The target is Activator of HSP90 ATPase, from Actinomycetes.

Target sequence: MAADRIEREIVVDAPQERVWAVLTEAEHVARWFGDSAEVDLRPGGKMVFGWAQYNSPDHRAVIERVEPPSFFSYRWARRSGEDPVDGNSTLVEFSLSPDGARTRLRVVESGFGRLAVSEDERGTAVKENTEGWISELGELQDYAERTSS

Starting binder sequence: MSFRDKIRAAYETTRTYEEFHAEQLRLLNEFIAENGRDSPAVKSSFLFLPFQGRRAQRKERERLRREGREGR

Predicted structure:
């Protein structure tokens, strides 16, 4: 049975307030996760991520929890152009805590077992999103550490 | 060989991000032609593709850093 959960943790050499802004403000999100973003930062608010070079302007999410500056979660649809509902979406949770002057950032994506797809497709989703988080969190780290000036 | 397998093979065999990106778009256009832009198979690929692109961009940056050190 494929894993139902992805978990990754990084330490970012930036203050927690900076990392929080990078995760939650649309102009920052568009620099590490897509090339366009919309964020209505409140429970029930919508997010949209876009990658224009792949003609993929419309990956949709709905925010579940917002606890500044330490916790942020959203449910996002697997397919471009779909609103997240039960069966087509997974939950993403970001947790921030201090690590001296740096920030410990943990991401958990879960609920792959509830996707209404075959077991093979579910395993593919877990594998692909694991690879995605590895590379995108690297971009977040680079961006957060280098763009404060 | 599936669309995803073709993309993963391109990731392993191309040397630069430019080469990978060009091949990725070529394969995507073929996949769209075969399946239709609005098909579930194509729509689920639009998250996979940018993730592979980012992996390739980072691979290229690591290669350039390594070559820069060796060329000093």
């Amino acid at each position: 049975m494929a894993a139902d959960r992805i978990e990754r943790e990084i330490v970012v050499d930036a203050p927690q307030e900076r990392v929080w802004a990078v995760l939650t403000e649309a102009e920052h999100v568009a620099r590490w996760f897509g090339d366009s973003a919309e964020v209505d930062l409140r429970p029930g608010g919508k997010m949209v991520f876009g990658w224009a070079q792949y003609n993929s302007p419309d990956h949709r999410a709905v925010i579940e929890r917002v606890e500044p500056p330490s916790f942020f979660s959203y449910r996002w649809a697997r397919r471009s152009g779909e609103d997240p509902v039960d069966g087509n979406s997974t939950l993403v949770e970001f947790s921030l805590s201090p690590d001296g002057a740096r920030t410990r950032l943990r991401v958990v994506e879960s609920g792959f077992g509830r996707l209404a797809v075959s077991e093979d497709e579910r395993g593919t989703a877990v594998k692909e999103n694991t690879e995605g988080w590895i590379s995108e969190l690297g971009e977040l780290q680079d961006y957060a550490e280098r763009t404060s000036s | 060989m599936s669309f995803r397998d073709k993309i993963r093979a391109a990731y392993e065999t191309t040397r630069t991000y430019e080469e990978f990106h060009a091949e990725q778009l070529r394969l995507l256009n073929e996949f769209i032609a075969e399946n239709g832009r609005d098909s579930p198979a194509v729509k689920s690929s639009f998250l996979f593709l940018p993730f592979q692109g980012r992996r390739a961009q980072r691979k290229e940056r690591e290669r350039l850093r390594r070559e820069g050190r060796e060329g000093r």

Every structure and binding outcome described here comes from computation rather than experiment.

## Candidate 1: P40D

The starting design is the first baseline. Its Pro40, in helix 3, rests against Arg79 in a target loop. P40D is expected to lower affinity sharply, and the candidate has no reliable bound structure. Although aspartate could in principle pair with arginine, the site may depend on proline's rigid, nonpolar ring.

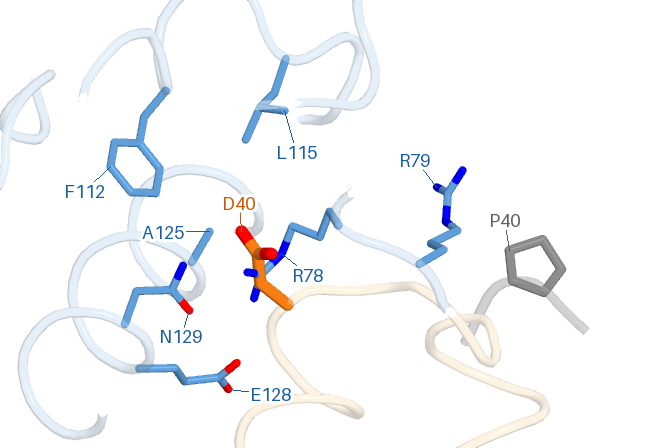
P40D overlaid on the baseline pose near target Arg78 and Arg79, with the old side chain gray, the new one orange and target residues blue. Throughout, dashed lines are the polar contacts of just the one model drawn; the text goes by what most predictions agree on, which may be fewer bonds.

## Candidate 2: L25W

Binder Leu25, in helix 2, lies against target Tyr54. Variant L25W shows a large predicted loss in affinity. Tryptophan contacts target Asn55 instead, and hydrogen bonds disappear between the binder's Phe46 backbone and target His59, and between binder Gln52 and target Glu131. The indole is probably too bulky for leucine's place.

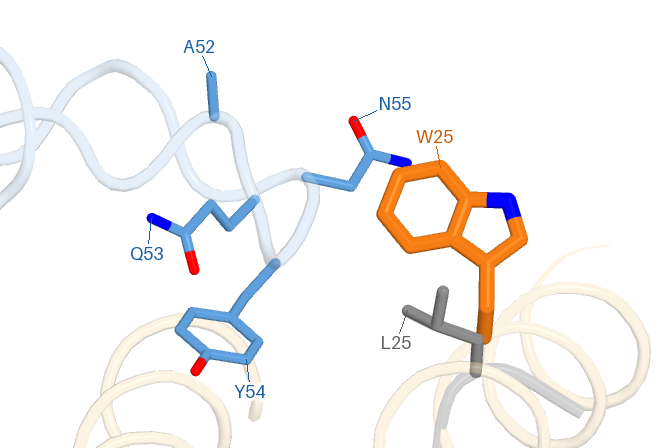
L25W beside target Tyr54 and Asn55.

## Candidate 3: F51S

Binder Phe51, in helix 3, sits among target Phe33, Asn129, Gly132 and Glu136. Predicted binding with F51S worsens greatly, with no dependable placement on the target. Glycine leaves room on a helix surface for a partner's ring, and serine is likely too small and polar to fill it.

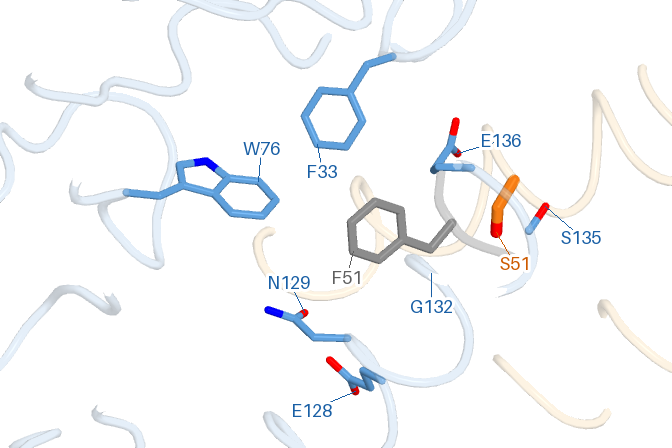
F51S near target Phe33, Asn129, Gly132 and Glu136.

## Candidate 4: K43E

Binder Lys43, in helix 3, touches target Arg79, shares a backbone hydrogen bond with Ser80 and forms a salt bridge with Glu82. Against the baseline, K43E is predicted to make a much poorer binder, whose pose is uncertain. Reversing the charge probably turns attraction to target Glu82 into repulsion.

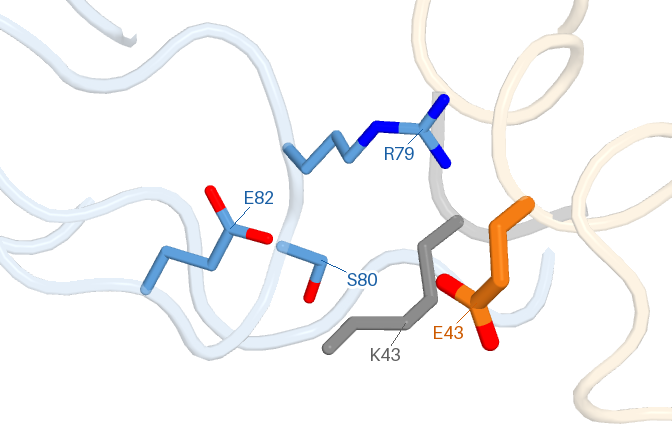
K43E with target Arg79, Ser80 and Glu82.

## Candidate 5: F51P

F51P puts proline in place of the binder ring that meets target Phe33, Asn129, Gly132 and Glu136. The computed effect is strongly unfavorable, and no trustworthy complex emerges. Like serine, proline probably leaves the ring's space unfilled. It also lacks the amide hydrogen used in helical hydrogen bonding, so it may distort helix 3.

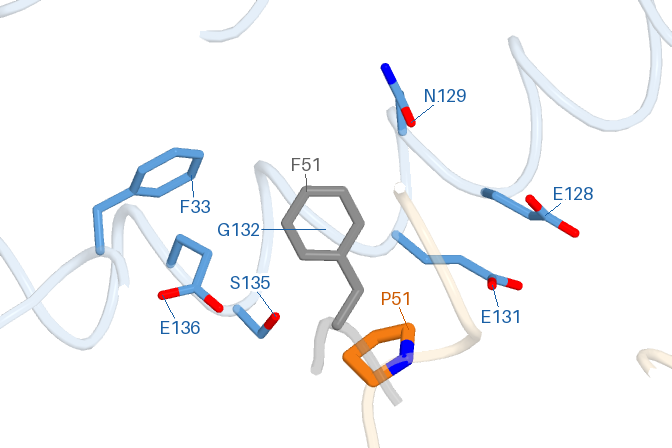
F51P overlaid on the baseline pose near target Phe33, Gly132 and Glu136.

## Candidate 6: R54K

Binder Arg54, in helix 3, lies along target Ser135, Glu136 and Glu139 and forms salt bridges with the glutamates. R54K is predicted to underperform the baseline. Lysine only touches target Glu139, without the salt bridges, and the binder's Phe46 backbone loses its bond to target His59. Charge alone seems insufficient: arginine's longer reach and broad guanidinium group likely let it span neighboring carboxylates.

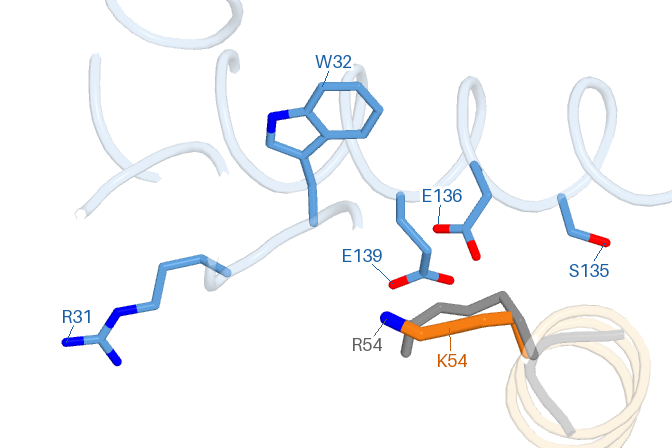
R54K facing target Ser135, Glu136 and Glu139.

## Candidate 7: F48S

Binder Phe48, in helix 3, leans on target Glu128. F48S is expected to reduce affinity greatly, leaving the binding mode unresolved. So limited a contact hardly explains the size of the effect. The ring may cover the nonpolar stem of the glutamate while also supporting the binder's own fold.

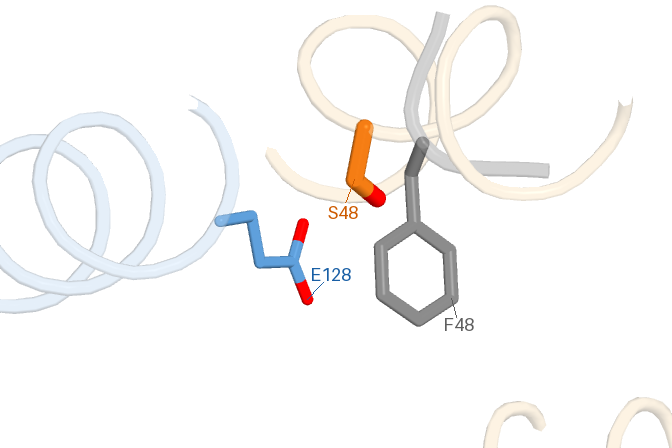
F48S next to target Glu128.

## Candidate 8: G53W

Binder Gly53, in helix 3, only grazes target Tyr54. Variant G53W brings a steep loss in computed affinity and cannot be placed with confidence. A glycine with little contact may still matter for the room it leaves, and tryptophan likely crowds the target's tyrosine or the binder's own helices.

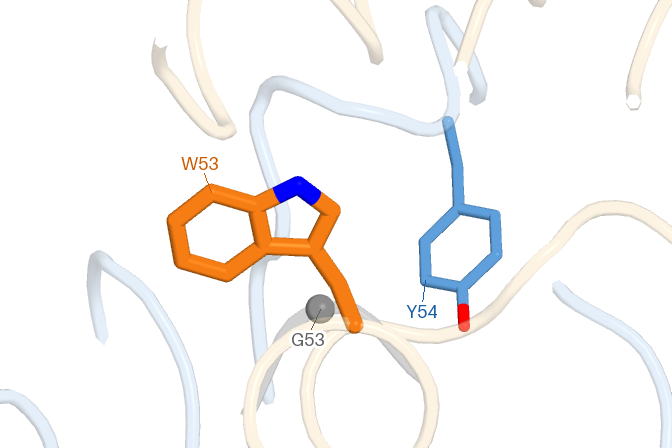
G53W next to target Tyr54.

## Candidate 9: R54E

R54E reverses the charge of the binder arginine that pairs with target Glu136 and Glu139. Modelled binding worsens greatly. The new glutamate sits near target Glu136, and the bond from the binder's Phe46 backbone to target His59 is again absent. Repulsion on top of lost salt bridges would explain why this fares worse than lysine.

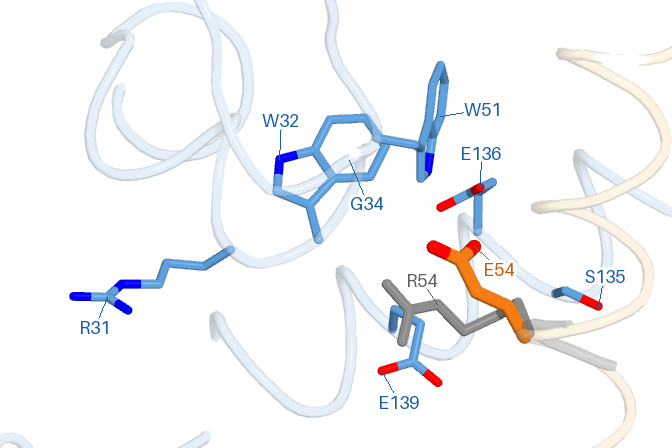
R54E facing target Ser135, Glu136 and Glu139.

## Candidate 10: F46I

Binder Phe46, in helix 3, touches target Ser56 and Ser80, and its backbone hydrogen-bonds to Ser56 and His59. Against the baseline, F46I is predicted to make a better binder, and it is carried forward.

Isoleucine nestles against target Ser56 and His59 without those hydrogen bonds. Binder Leu28 now reaches target Tyr54, while binder Arg37 and Ser44 hydrogen-bond to target Asn55 and Arg79, respectively. Binder Tyr17 loses its bond to target Gln53, and binder Lys43 its links to target Ser80 and Glu82. The smaller, branched side chain may let the binder settle more snugly, though no single contact clearly explains the gain.

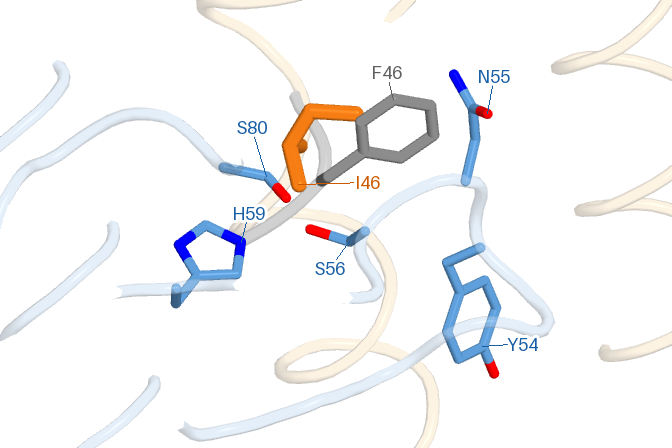
F46I among target Tyr54, Ser56, His59 and Ser80.

## Candidate 11: L28P

In the F46I baseline, Leu28 of helix 2 touches target Tyr54. The predicted effect of L28P on binding is severely unfavorable, with no credible docked arrangement. Proline probably both removes that contact and bends the helix that presents other binder side chains to the same tyrosine.

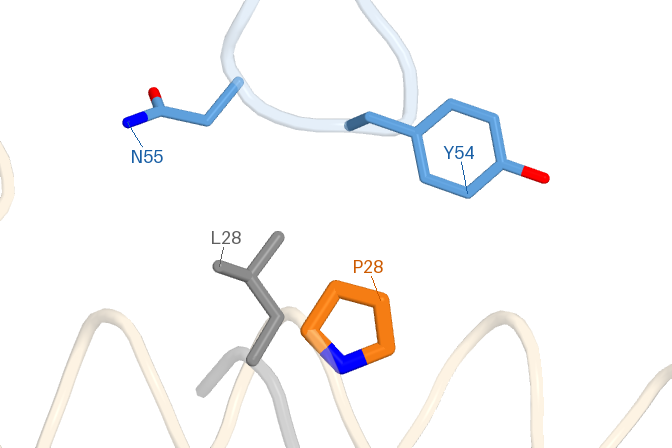
L28P overlaid on the baseline pose near target Tyr54 and Asn55.

## Candidate 12: P50A

Binder Pro50, within helix 3, contacts target Trp51 and Tyr54. P50A is predicted to outperform the baseline, and joins F46I in the design carried forward.

Alanine keeps the contact with target Trp51 alone. Binder Lys43 regains its links to target Ser80 and Glu82, and binder Arg37 switches to the backbone of target Asn55. Hydrogen bonds from binder His21 to target Gln53 and from binder Ser44 to target Arg79 are lost. Alanine plausibly gives a more regular helix while staying small enough to fit beside the tryptophan.

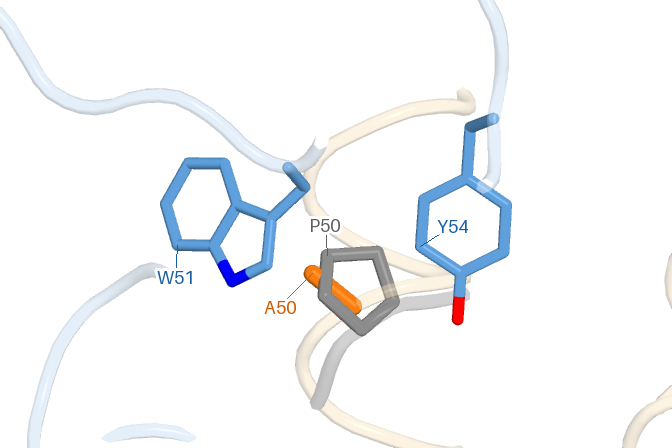
P50A beside target Trp51 and Tyr54.

## Candidate 13: F51H

Binder Phe51 still contacts target Phe33, Asn129, Gly132 and Glu136. F51H is expected to lower affinity. Histidine keeps all but the Asn129 contact and adds a hydrogen bond to target Glu136. The penalty is milder than those of serine and proline on the starting design, suggesting that a ring helps here and a larger, nonpolar ring helps more.

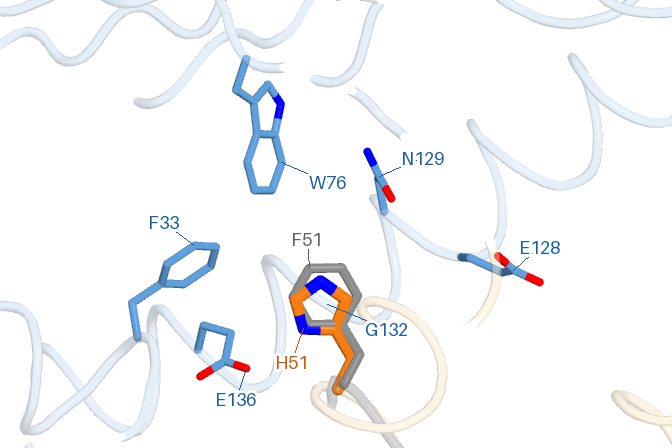
F51H among target Phe33, Asn129, Gly132 and Glu136.

## Candidate 14: R4S

Binder Arg4, in helix 1, touches target Thr124 and forms a salt bridge with Glu128, while lying near the positive Arg78. Variant R4S shows a predicted loss in affinity. Serine scarcely reaches target Glu128. Among other shifts, binder Leu28 and Ile46 leave target Tyr54 as binder Ala50 meets it. The salt bridge and packing apparently outweigh any repulsion from target Arg78.

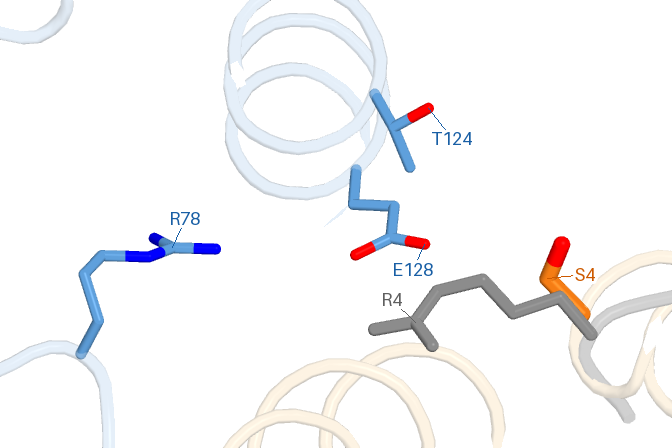
R4S near target Arg78, Thr124 and Glu128.

## Candidate 15: L47I

Binder Leu47, in helix 3, fits against target Trp51, His59 and Trp76. Predicted binding with L47I holds about level, and the baseline keeps leucine. Isoleucine retains the tryptophan contacts but not the histidine. Elsewhere, binder Tyr17 regains its bond to target Gln53 and binder Leu28 leaves target Tyr54. This aromatic patch seems to accept either aliphatic shape.

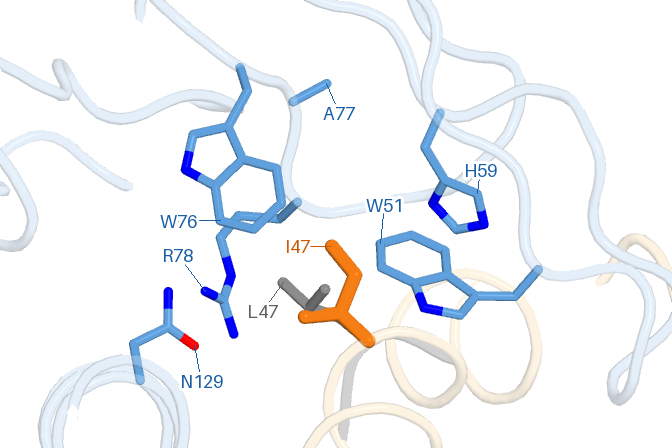
L47I against target Trp51, His59 and Trp76.

## Candidate 16: R58Y

Binder Arg58, in helix 3, lies over target Ser135 and Gly138 and forms salt bridges with Glu139 and Asp142. Against the baseline, R58Y is predicted to make a poorer binder. Tyrosine hydrogen-bonds to target Asp142 and the backbone of Gly138 and Glu139, and binder Arg55 gains a salt bridge with target Glu131. However, binder Arg37 and Ile46 lose contacts with target Asn55 and His59, respectively. The rigid ring may nudge the binder out of its preferred seat.

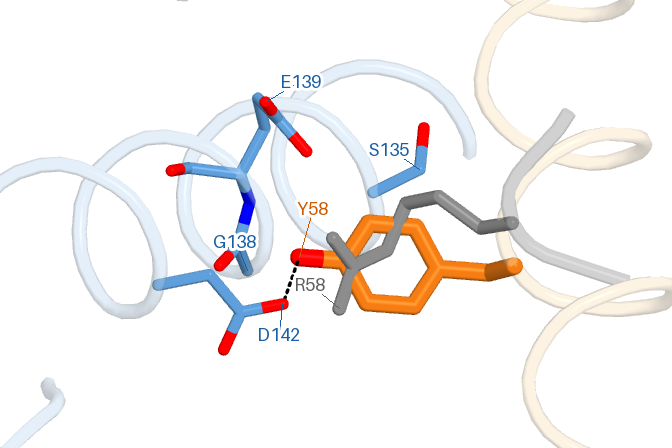
R58Y with target Ser135, Gly138, Glu139 and Asp142.

## Candidate 17: L49K

Binder Leu49, in helix 3, presses on target Tyr54 and hydrogen-bonds to it through its own backbone. The computed effect of L49K is heavily unfavorable, and the candidate finds no convincing pose. Lysine likely brings a charge into the nonpolar surroundings of the tyrosine ring, where shedding water is costly.

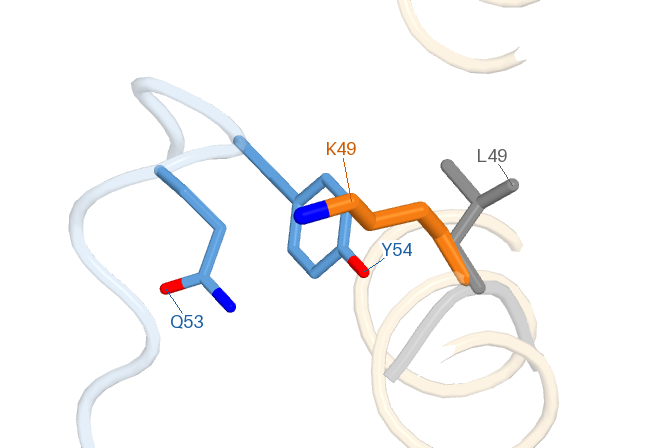
L49K overlaid on the baseline pose near target Gln53 and Tyr54.

## Candidate 18: R58Q

R58Q puts a neutral amide in place of the binder arginine paired with target Glu139 and Asp142. It is predicted to roughly match the baseline, which keeps arginine. Glutamine hydrogen-bonds to target Glu139 and the backbone of Ser135, while binder Arg54 stops packing against target Trp32. The charge thus appears dispensable, which suggests that tyrosine's drawback is its shape.

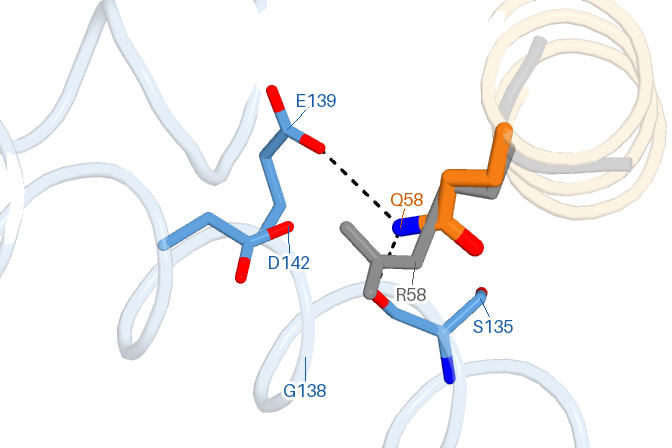
R58Q with target Ser135, Gly138, Glu139 and Asp142.

## Candidate 19: Q24E

Binder Gln24, in helix 2, both touches and hydrogen-bonds to target Tyr54. Q24E is expected to leave affinity essentially intact, and is not carried forward. Glutamate preserves these interactions, probably because either side chain can accept a hydrogen bond from the tyrosine hydroxyl. Binder His21 leaves target Tyr54, while binder Arg37 packs against target Asn55.

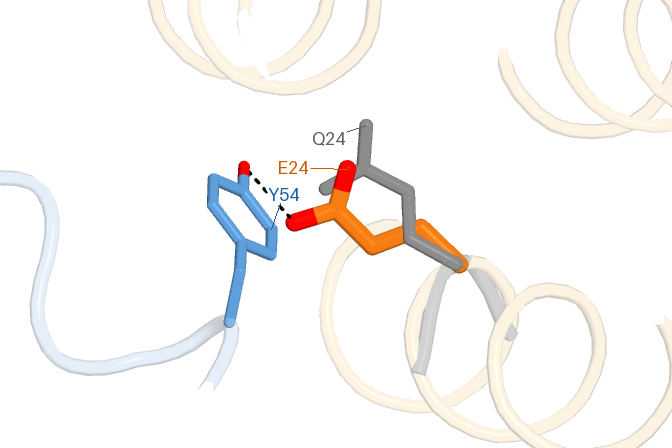
Q24E next to target Tyr54.

## What the target wants

The best design overall is F46I+P50A. It has a confidently modelled interface and is predicted to bind far better than the starting design.

Final binder sequence: MSFRDKIRAAYETTRTYEEFHAEQLRLLNEFIAENGRDSPAVKSSILFLAFQGRRAQRKERERLRREGREGR

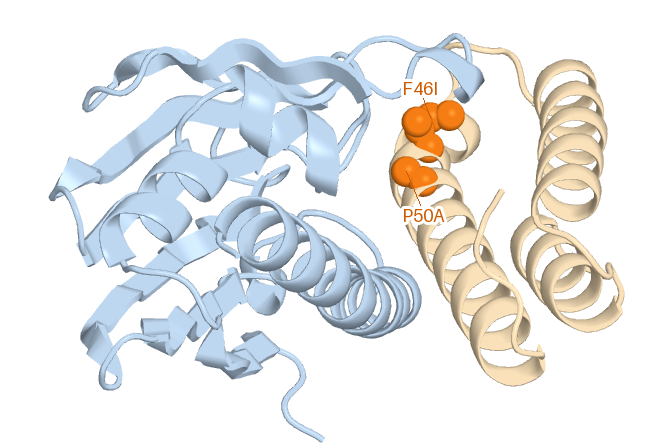
The final complex, with the target pale blue, the binder pale orange and the substituted side chains of F46I+P50A as orange spheres.

The predictions favor an interface carried by nonpolar side chains on binder helix 3. Position 51 prefers phenylalanine against target Phe33 and Gly132, and position 48 prefers it over serine against target Glu128. Position 47 takes leucine or isoleucine against target Trp51 and Trp76. Isoleucine is favored over phenylalanine at 46, and alanine over proline at 50. Around target Tyr54, the binder does best with leucines at 25, 28 and 49, glycine at 53, and glutamine or glutamate at 24.

Around this core, the predictions favor positive binder residues facing the target's acids: Arg54 for Glu136 and Glu139, Arg4 for Glu128, and Lys43 for Glu82. Binder position 58 accepts arginine or glutamine, but tyrosine suits it less well.

In the binder, they argue against acids at 40, 43 and 54, lysine at 49 or 54, tryptophan at 25 or 53, and small or polar replacements for Phe48 and Phe51. Proline is disfavored within the helices at 28, 50 and 51, although Pro40 is worth keeping.